Biochemist: The target is a ribonuclease A-domain protein from Cyprinodontoidei, with this sequence: ERYNKFKVQHIDKKMTVQKCTAVIKQKNIYGKDNGCKATNTFILADPNEVKSICEGEGDYLHKSHLTKSKRQFSVVVCTQTKGARKPRCEYEGKLHRNRFVLVQCSGVPVQYAENILVFVGLSFGL

The starting antibody Fv, with its heavy (HC) and light (LC) chains each numbered sequentially, is: VH: EVQLVQSGAEVKKPGASVKVSCKASGYTFTFYSIHWVRQAPGQGLEWIGGIYPLTGRTFYRRKFQGRVTMTADTSTSTVYMELSSLRSEDTAVYYCARVPGNGTKFDYWGQGTLVTVSS VL: DVQVTQSPSSLSASVGDRVTITCRSSESNDDIFSPVSMSWYLHKPGKAPQLLIYEDSNRASGVPDRFSGSGSGTDFTLTISSLQPEDFATYYCQQYYSNRATFGQGTKVEIK

A model of the two together, with the target as the first chain:
């Protein structure tokens, strides 16, 4: 099921920046042919809070076919530093607070949009 | 077949309340929001607000905030709109319409409910 | 609240004419991450409104190809390339933003 894969790969309330390499290995998060993913983001929230983005707590963006969360989340962005493929992928984590997230919805979240910047609401009445 | 079937016409006095129902069928009720749009005689279409049935979350046009309440009953696939403190300018045909959770279009509409407010 | 200004308020036309109706929004959708979307509806007395165009330019299912939508940013256009007898109606643009909608005031298309 696509949502269960999304949940495993992108939702972890207890995630920390130090855990990127270990968690990605433990959860078997790899790309095509067991290659290392360049980036994998974890949303620090309960799964139901993230699921609600597709259920009225998000804004559909018809030009990109993505849904932007209405509320902000803390996220840990794990970026690859070493390795080409499983199991030798190593990651460095960065914590970002107050981030809107972009997901693809099919009634529930099915994909996280990596490497797309969104404005944080502090200075931007956009 | 997707259908939105509304309750019948209502005649009310100023100061009263009216509650209009919209029963949905032919689709997964909780995947769509239901919105209410009215048209007063000789006027254009006016959006009132909407509700997500699964969560009960509502969105009201500011003009109606405080006078409108929308509720949903997922067991009967029915949405209700209640408008209180009625005035003569609330005389209108009231429509319900659905919007996909991952979309922006009012693709199916109810048949409309005439609400007449007269003294 | 988003404001939408539709023009003209009415027009007279003959069968076969090309008809153009415009809407201007107070909110731009130039950015690919903008949640702003424009739709167009046909409305005849005694009937529910009918969706014609959604997401700026997409025709709804069953809508003839003489209807087209265009525009971006703040300016949007509905075009009927060759007006037919069944097309005499009132047309509304509708902007959708953040679970909220705003309708234009309508354009009545009448037979000349």

Structural biologist: All structures and effects here come from computation, and none from experiment.

Biochemist: What does HC Gly101Ser do? The glycine, in CDR-H3, only grazes target Cys54.

Structural biologist: Predicted affinity increases, making this variant the current lead. The serine hydrogen-bonds to the backbone of target Gly107, probably anchoring the loop. HC Phe31, Thr55 and Arg57 also gain contacts, although HC Asn102 stops packing against target Tyr60.

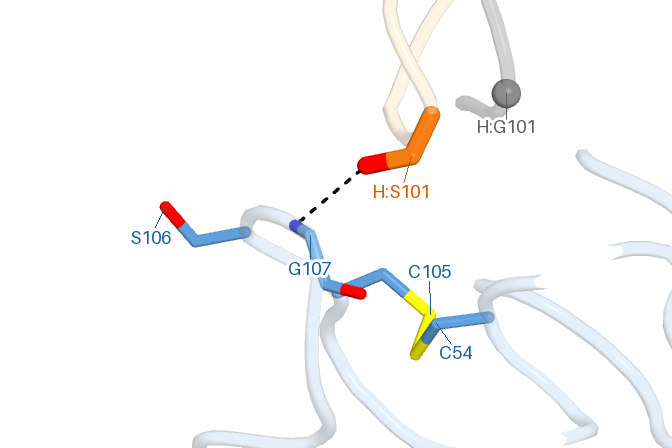
HC Gly101Ser (old residue gray, new orange) near target Cys54, Ser106 and Gly107 (blue). These views use one predicted model apiece and draw its polar contacts as dashes; the discussion ignores those that don't recur across predictions.

Biochemist: HC Tyr52, in CDR-H2, lies against target Glu55 and Gly56. What about HC Tyr52Glu?

Structural biologist: It is a far poorer predicted binder. The variant cannot be placed reliably, so its contacts are unknown. Plausibly, losing the ring removes packing while the new carboxylate repels target Glu55 and Glu57.

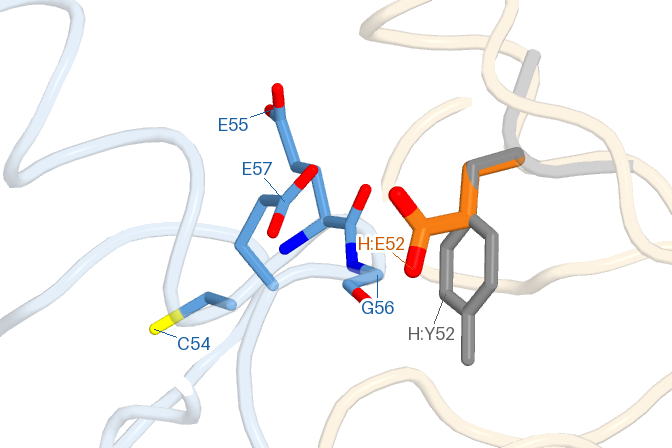
HC Tyr52Glu, overlaid on the earlier pose, beside target Glu55, Gly56 and Glu57.

Biochemist: And HC Arg57Trp + LC Phe33Ile? The arginine forms a salt bridge with target Glu57 and a hydrogen bond to the Gly56 backbone; the phenylalanine contacts target Leu61 and Ile116.

Structural biologist: Predicted affinity decreases sharply, so neither is kept. Tryptophan hydrogen-bonds to target Glu57 but cannot pair with its charge, and isoleucine hardly reaches target Leu61. Either loss could be responsible.

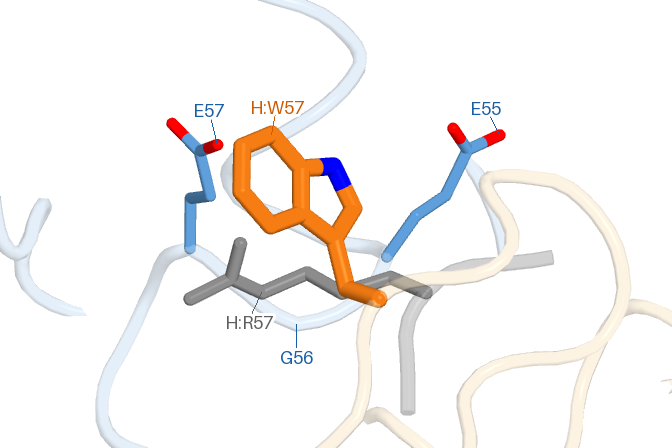
HC Arg57Trp with target Glu55, Gly56 and Glu57.

Biochemist: HC Leu54 rests on target Glu55. How does HC Leu54Ser fare?

Structural biologist: It is expected to enhance affinity and is carried forward. Serine hydrogen-bonds to target Glu55, and HC Thr55 gains a bond to that residue's backbone. A small side chain may let CDR-H2 settle against this acidic loop.

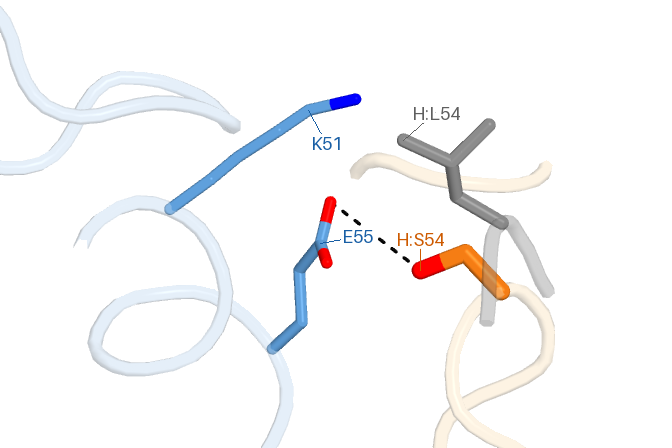
HC Leu54Ser near target Lys51 and Glu55.

Biochemist: In CDR-L1, LC Phe33 now touches target Leu61 and Val118. What happens with LC Phe33Tyr?

Structural biologist: Predicted affinity is about the same, so phenylalanine stays. Tyrosine lies against target Leu102 and Phe124 instead, perhaps trading one hydrophobic contact for a comparable one.

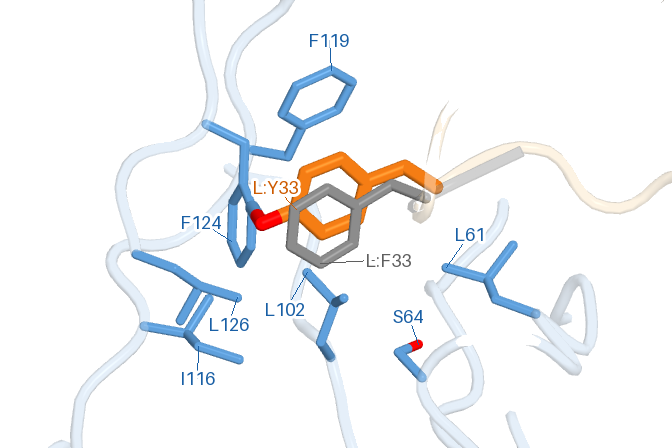
LC Phe33Tyr with target residues including Leu61, Leu102 and Phe124.

Biochemist: What about HC Phe59Thr, where the ring leans on target Lys70?

Structural biologist: That is predicted to destabilize the complex. Threonine makes no lasting target contact, and LC Asn99 loses its hydrogen bond to target Lys70. The ring probably covers the lysine's hydrocarbon stem and helps position its amino group.

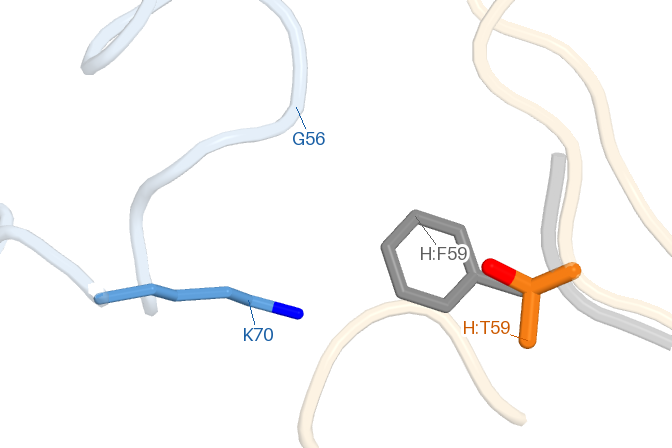
HC Phe59Thr with target Gly56 and Lys70.

Biochemist: HC Ser54 has that hydrogen bond to target Glu55. What does HC Ser54Tyr do?

Structural biologist: Predicted affinity decreases, and serine remains. Tyrosine packs against target Lys51 and Glu55, but the hydrogen bond goes, as does the packing of HC Thr55 on that glutamate. As with leucine, bulk seems unwelcome here.

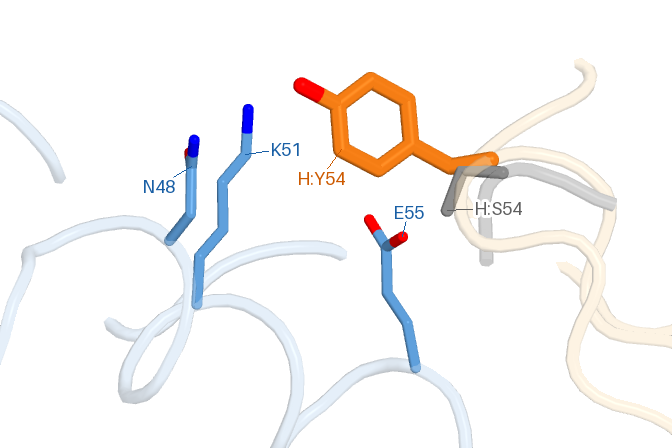
HC Ser54Tyr near target Asn48, Lys51 and Glu55.

Biochemist: In CDR-L3, LC Ser98 hydrogen-bonds to target Asp59 and Lys70. How about LC Ser98Ala?

Structural biologist: It is a comparable predicted binder, so the current lead stands. Alanine loses both bonds and only brushes those residues. The bonds may contribute little overall, since water can satisfy the same polar groups.

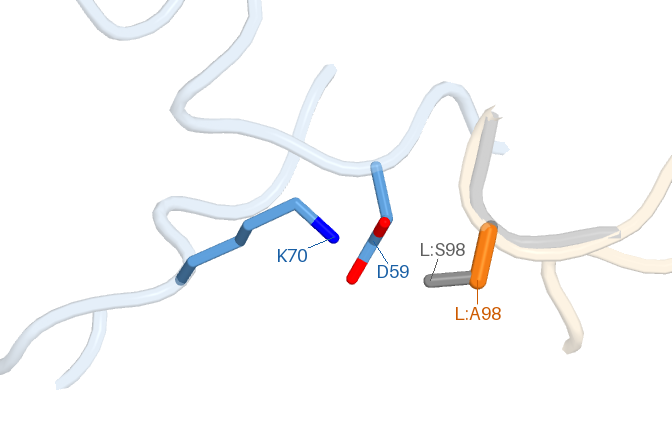
LC Ser98Ala with target Asp59 and Lys70.

Biochemist: Consider HC Arg57Asn + LC Asp31Gln. The arginine lies over target Gly56 and pairs with Glu57, while the aspartate skims target Lys63.

Structural biologist: Together they are expected to reduce affinity. Asparagine bonds to the backbone of target Glu55, but the salt bridge disappears and HC Phe59 leaves target Lys70. The glutamine remains peripheral. Both variants lacking the arginine suffer, suggesting its charge matters, though neither isolates it.

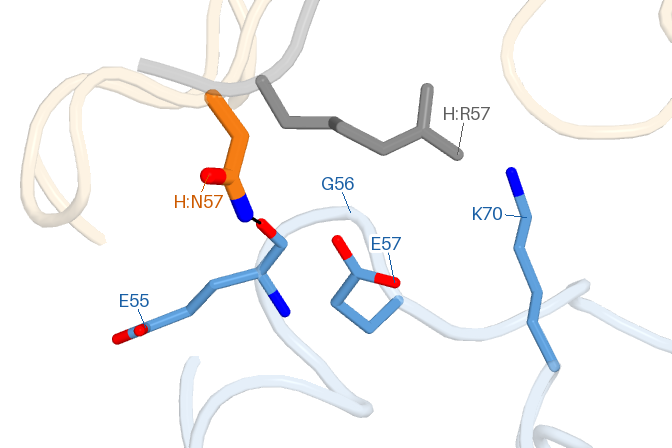
HC Arg57Asn with target Glu55, Gly56, Glu57 and Lys70.

Biochemist: What of HC Tyr52Phe + HC Ser54Gly? The tyrosine covers target Glu55 and Gly56, and the serine bonds to that glutamate.

Structural biologist: This variant is a better predicted binder and becomes the current lead. Phenylalanine keeps the ring's contacts, while glycine gives up the hydrogen bond and scarcely meets the target. The contacts don't explain the gain; glycine might allow a more comfortable loop conformation.

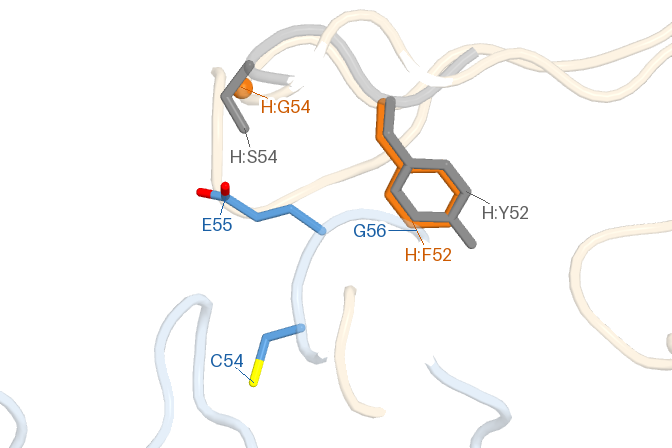
HC Tyr52Phe + HC Ser54Gly beside target Cys54, Glu55 and Gly56.

Biochemist: And HC Asn102Asp + LC Phe33Val? The asparagine's backbone hydrogen-bonds to target Tyr60, and the phenylalanine sits on target Leu61.

Structural biologist: Predicted affinity hardly moves, and neither is adopted. Aspartate keeps the backbone bond, which needs no particular side chain. Valine has no consistent contact, while HC Thr104 gains one with target Tyr60, possibly compensating.

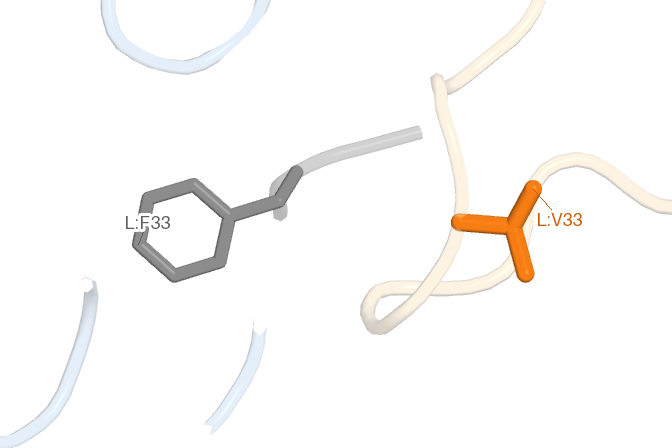
LC Phe33Val, with the earlier binder overlaid on the new pose and no target residue near enough to draw.

Biochemist: HC Phe52 contacts target Glu55 and Gly56, and LC Ser37 contacts target His62. What does HC Phe52Tyr + LC Ser37Ala give?

Structural biologist: No appreciable change in predicted affinity, so the current lead is retained. Both new residues keep those contacts. Either ring seems acceptable at HC position 52, which hints that HC Gly54 drove the earlier gain, although the LC substitution clouds the comparison.

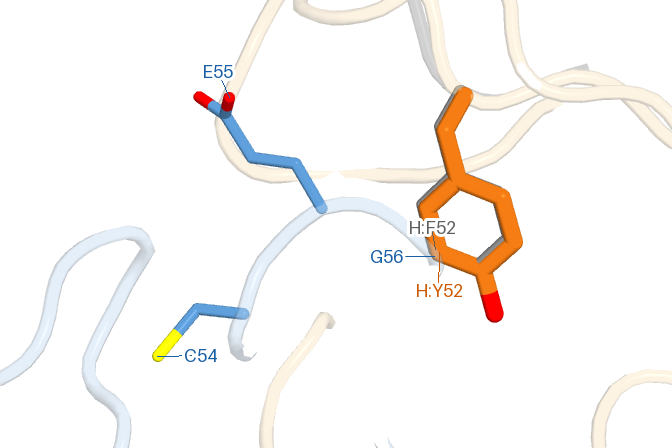
HC Phe52Tyr beside target Cys54, Glu55 and Gly56.

Biochemist: How about HC Gly103Met + LC Ser34Trp? The original residues just graze target Tyr60 and Leu61, respectively.

Structural biologist: The pair is predicted to destabilize the complex. Methionine adds almost no contact. Tryptophan reaches target Asp59 and some HC contacts appear, but LC Phe33 comes off target Leu61 and HC Arg57 off target Gly56. The added bulk, from either substitution, may disturb the fit.

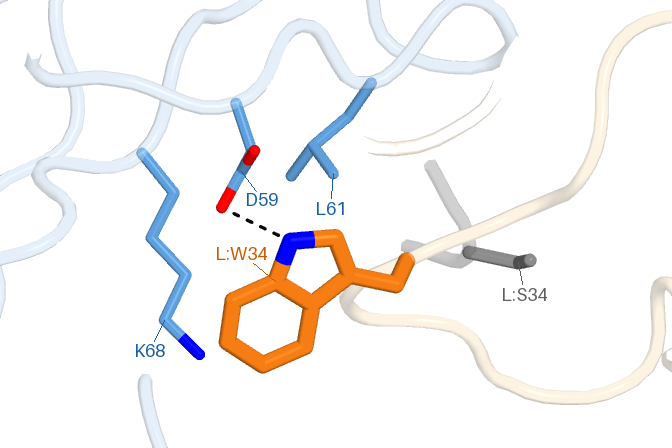
LC Ser34Trp with target Asp59, Leu61 and Lys68.

Biochemist: In CDR-L2, LC Glu55 lies against target His62. What follows from LC Glu55Ser?

Structural biologist: Expected affinity is essentially level, and glutamate stays. Serine barely reaches the histidine, and LC Asp56 loses its hydrogen bond to it, while HC Thr104 picks up target Tyr60. Those histidine contacts appear dispensable or replaceable.

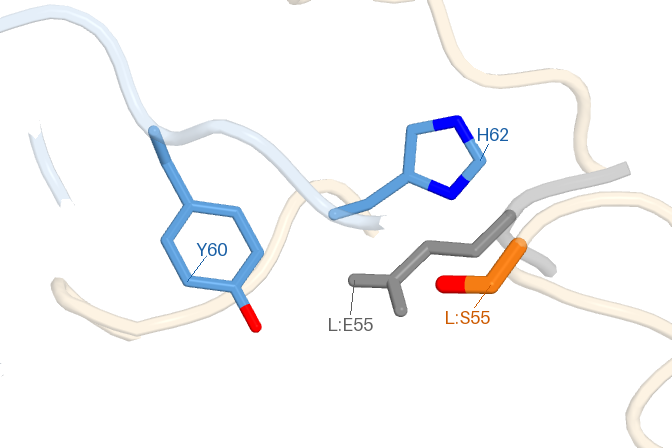
LC Glu55Ser with target Tyr60 and His62.

Biochemist: And LC Glu55Tyr, at that same contact with target His62?

Structural biologist: That is a poorer predicted binder. Tyrosine packs against the histidine, and LC Asp56 again loses its bond. Since the serine variant tolerates that loss, the ring's size is the likelier problem, although the contacts don't settle it.

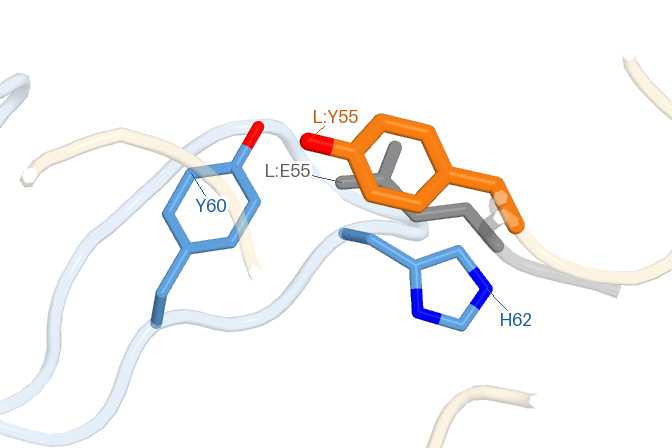
LC Glu55Tyr with target Tyr60 and His62.

Biochemist: LC Ile32 rests on target Lys63. What does LC Ile32Gln do?

Structural biologist: It leaves predicted affinity about where it is and is not kept. Glutamine only skirts target Leu61, Lys63 and Ser64, so the isoleucine's packing probably contributes little.

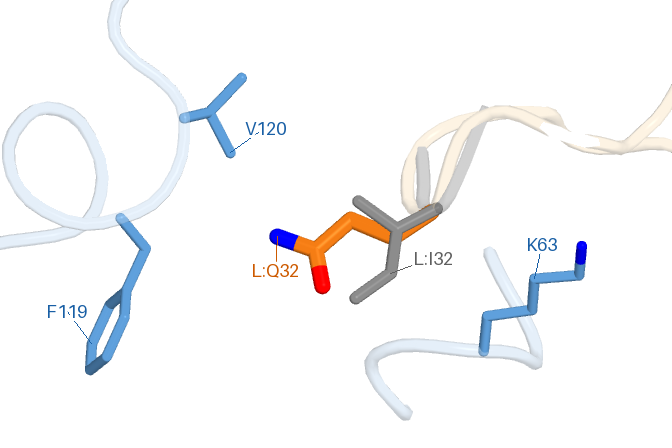
LC Ile32Gln with target Lys63, Phe119 and Val120.

Biochemist: Which variant ranks highest overall?

Structural biologist: The one carrying HC Tyr52Phe + HC Leu54Gly + HC Gly101Ser, a far better predicted binder than the starting antibody, with a confidently modelled interface: VH: EVQLVQSGAEVKKPGASVKVSCKASGYTFTFYSIHWVRQAPGQGLEWIGGIFPGTGRTFYRRKFQGRVTMTADTSTSTVYMELSSLRSEDTAVYYCARVPSNGTKFDYWGQGTLVTVSS VL: DVQVTQSPSSLSASVGDRVTITCRSSESNDDIFSPVSMSWYLHKPGKAPQLLIYEDSNRASGVPDRFSGSGSGTDFTLTISSLQPEDFATYYCQQYYSNRATFGQGTKVEIK

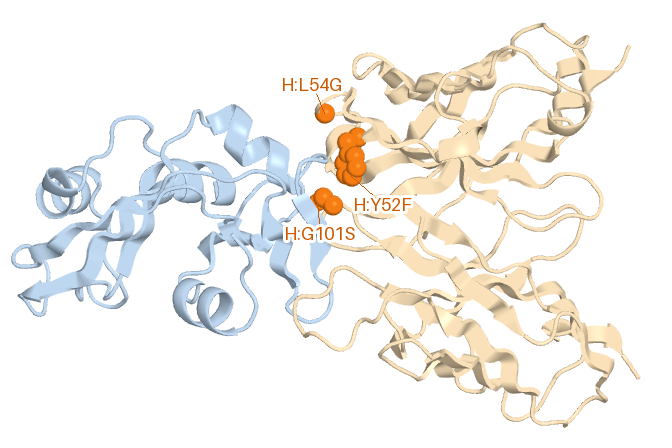
The whole final complex, with the target pale blue, the binder pale orange and side chains differing from the start as orange spheres.

Biochemist: So what does this target want from a binder?

Structural biologist: The predictions favor a close fit between CDR-H2 and the target's acidic Glu55–Gly56–Glu57 loop. That means phenylalanine or tyrosine at HC position 52, glycine or serine at HC 54, and probably arginine at HC 57 for the salt bridge. They also favor HC Phe59 against target Lys70, and HC Ser101 bonding to the backbone of target Gly107.

The LC meets target Asp59, Leu61, His62, Lys63 and Lys70 and looks more forgiving, accepting some substitutions at LC positions 32, 33, 55 and 98. The predictions argue against glutamate at HC 52, trading the ring at HC 59 for threonine, bulky residues at HC 54 or LC 55, and enlarging HC 103 and LC 34 together.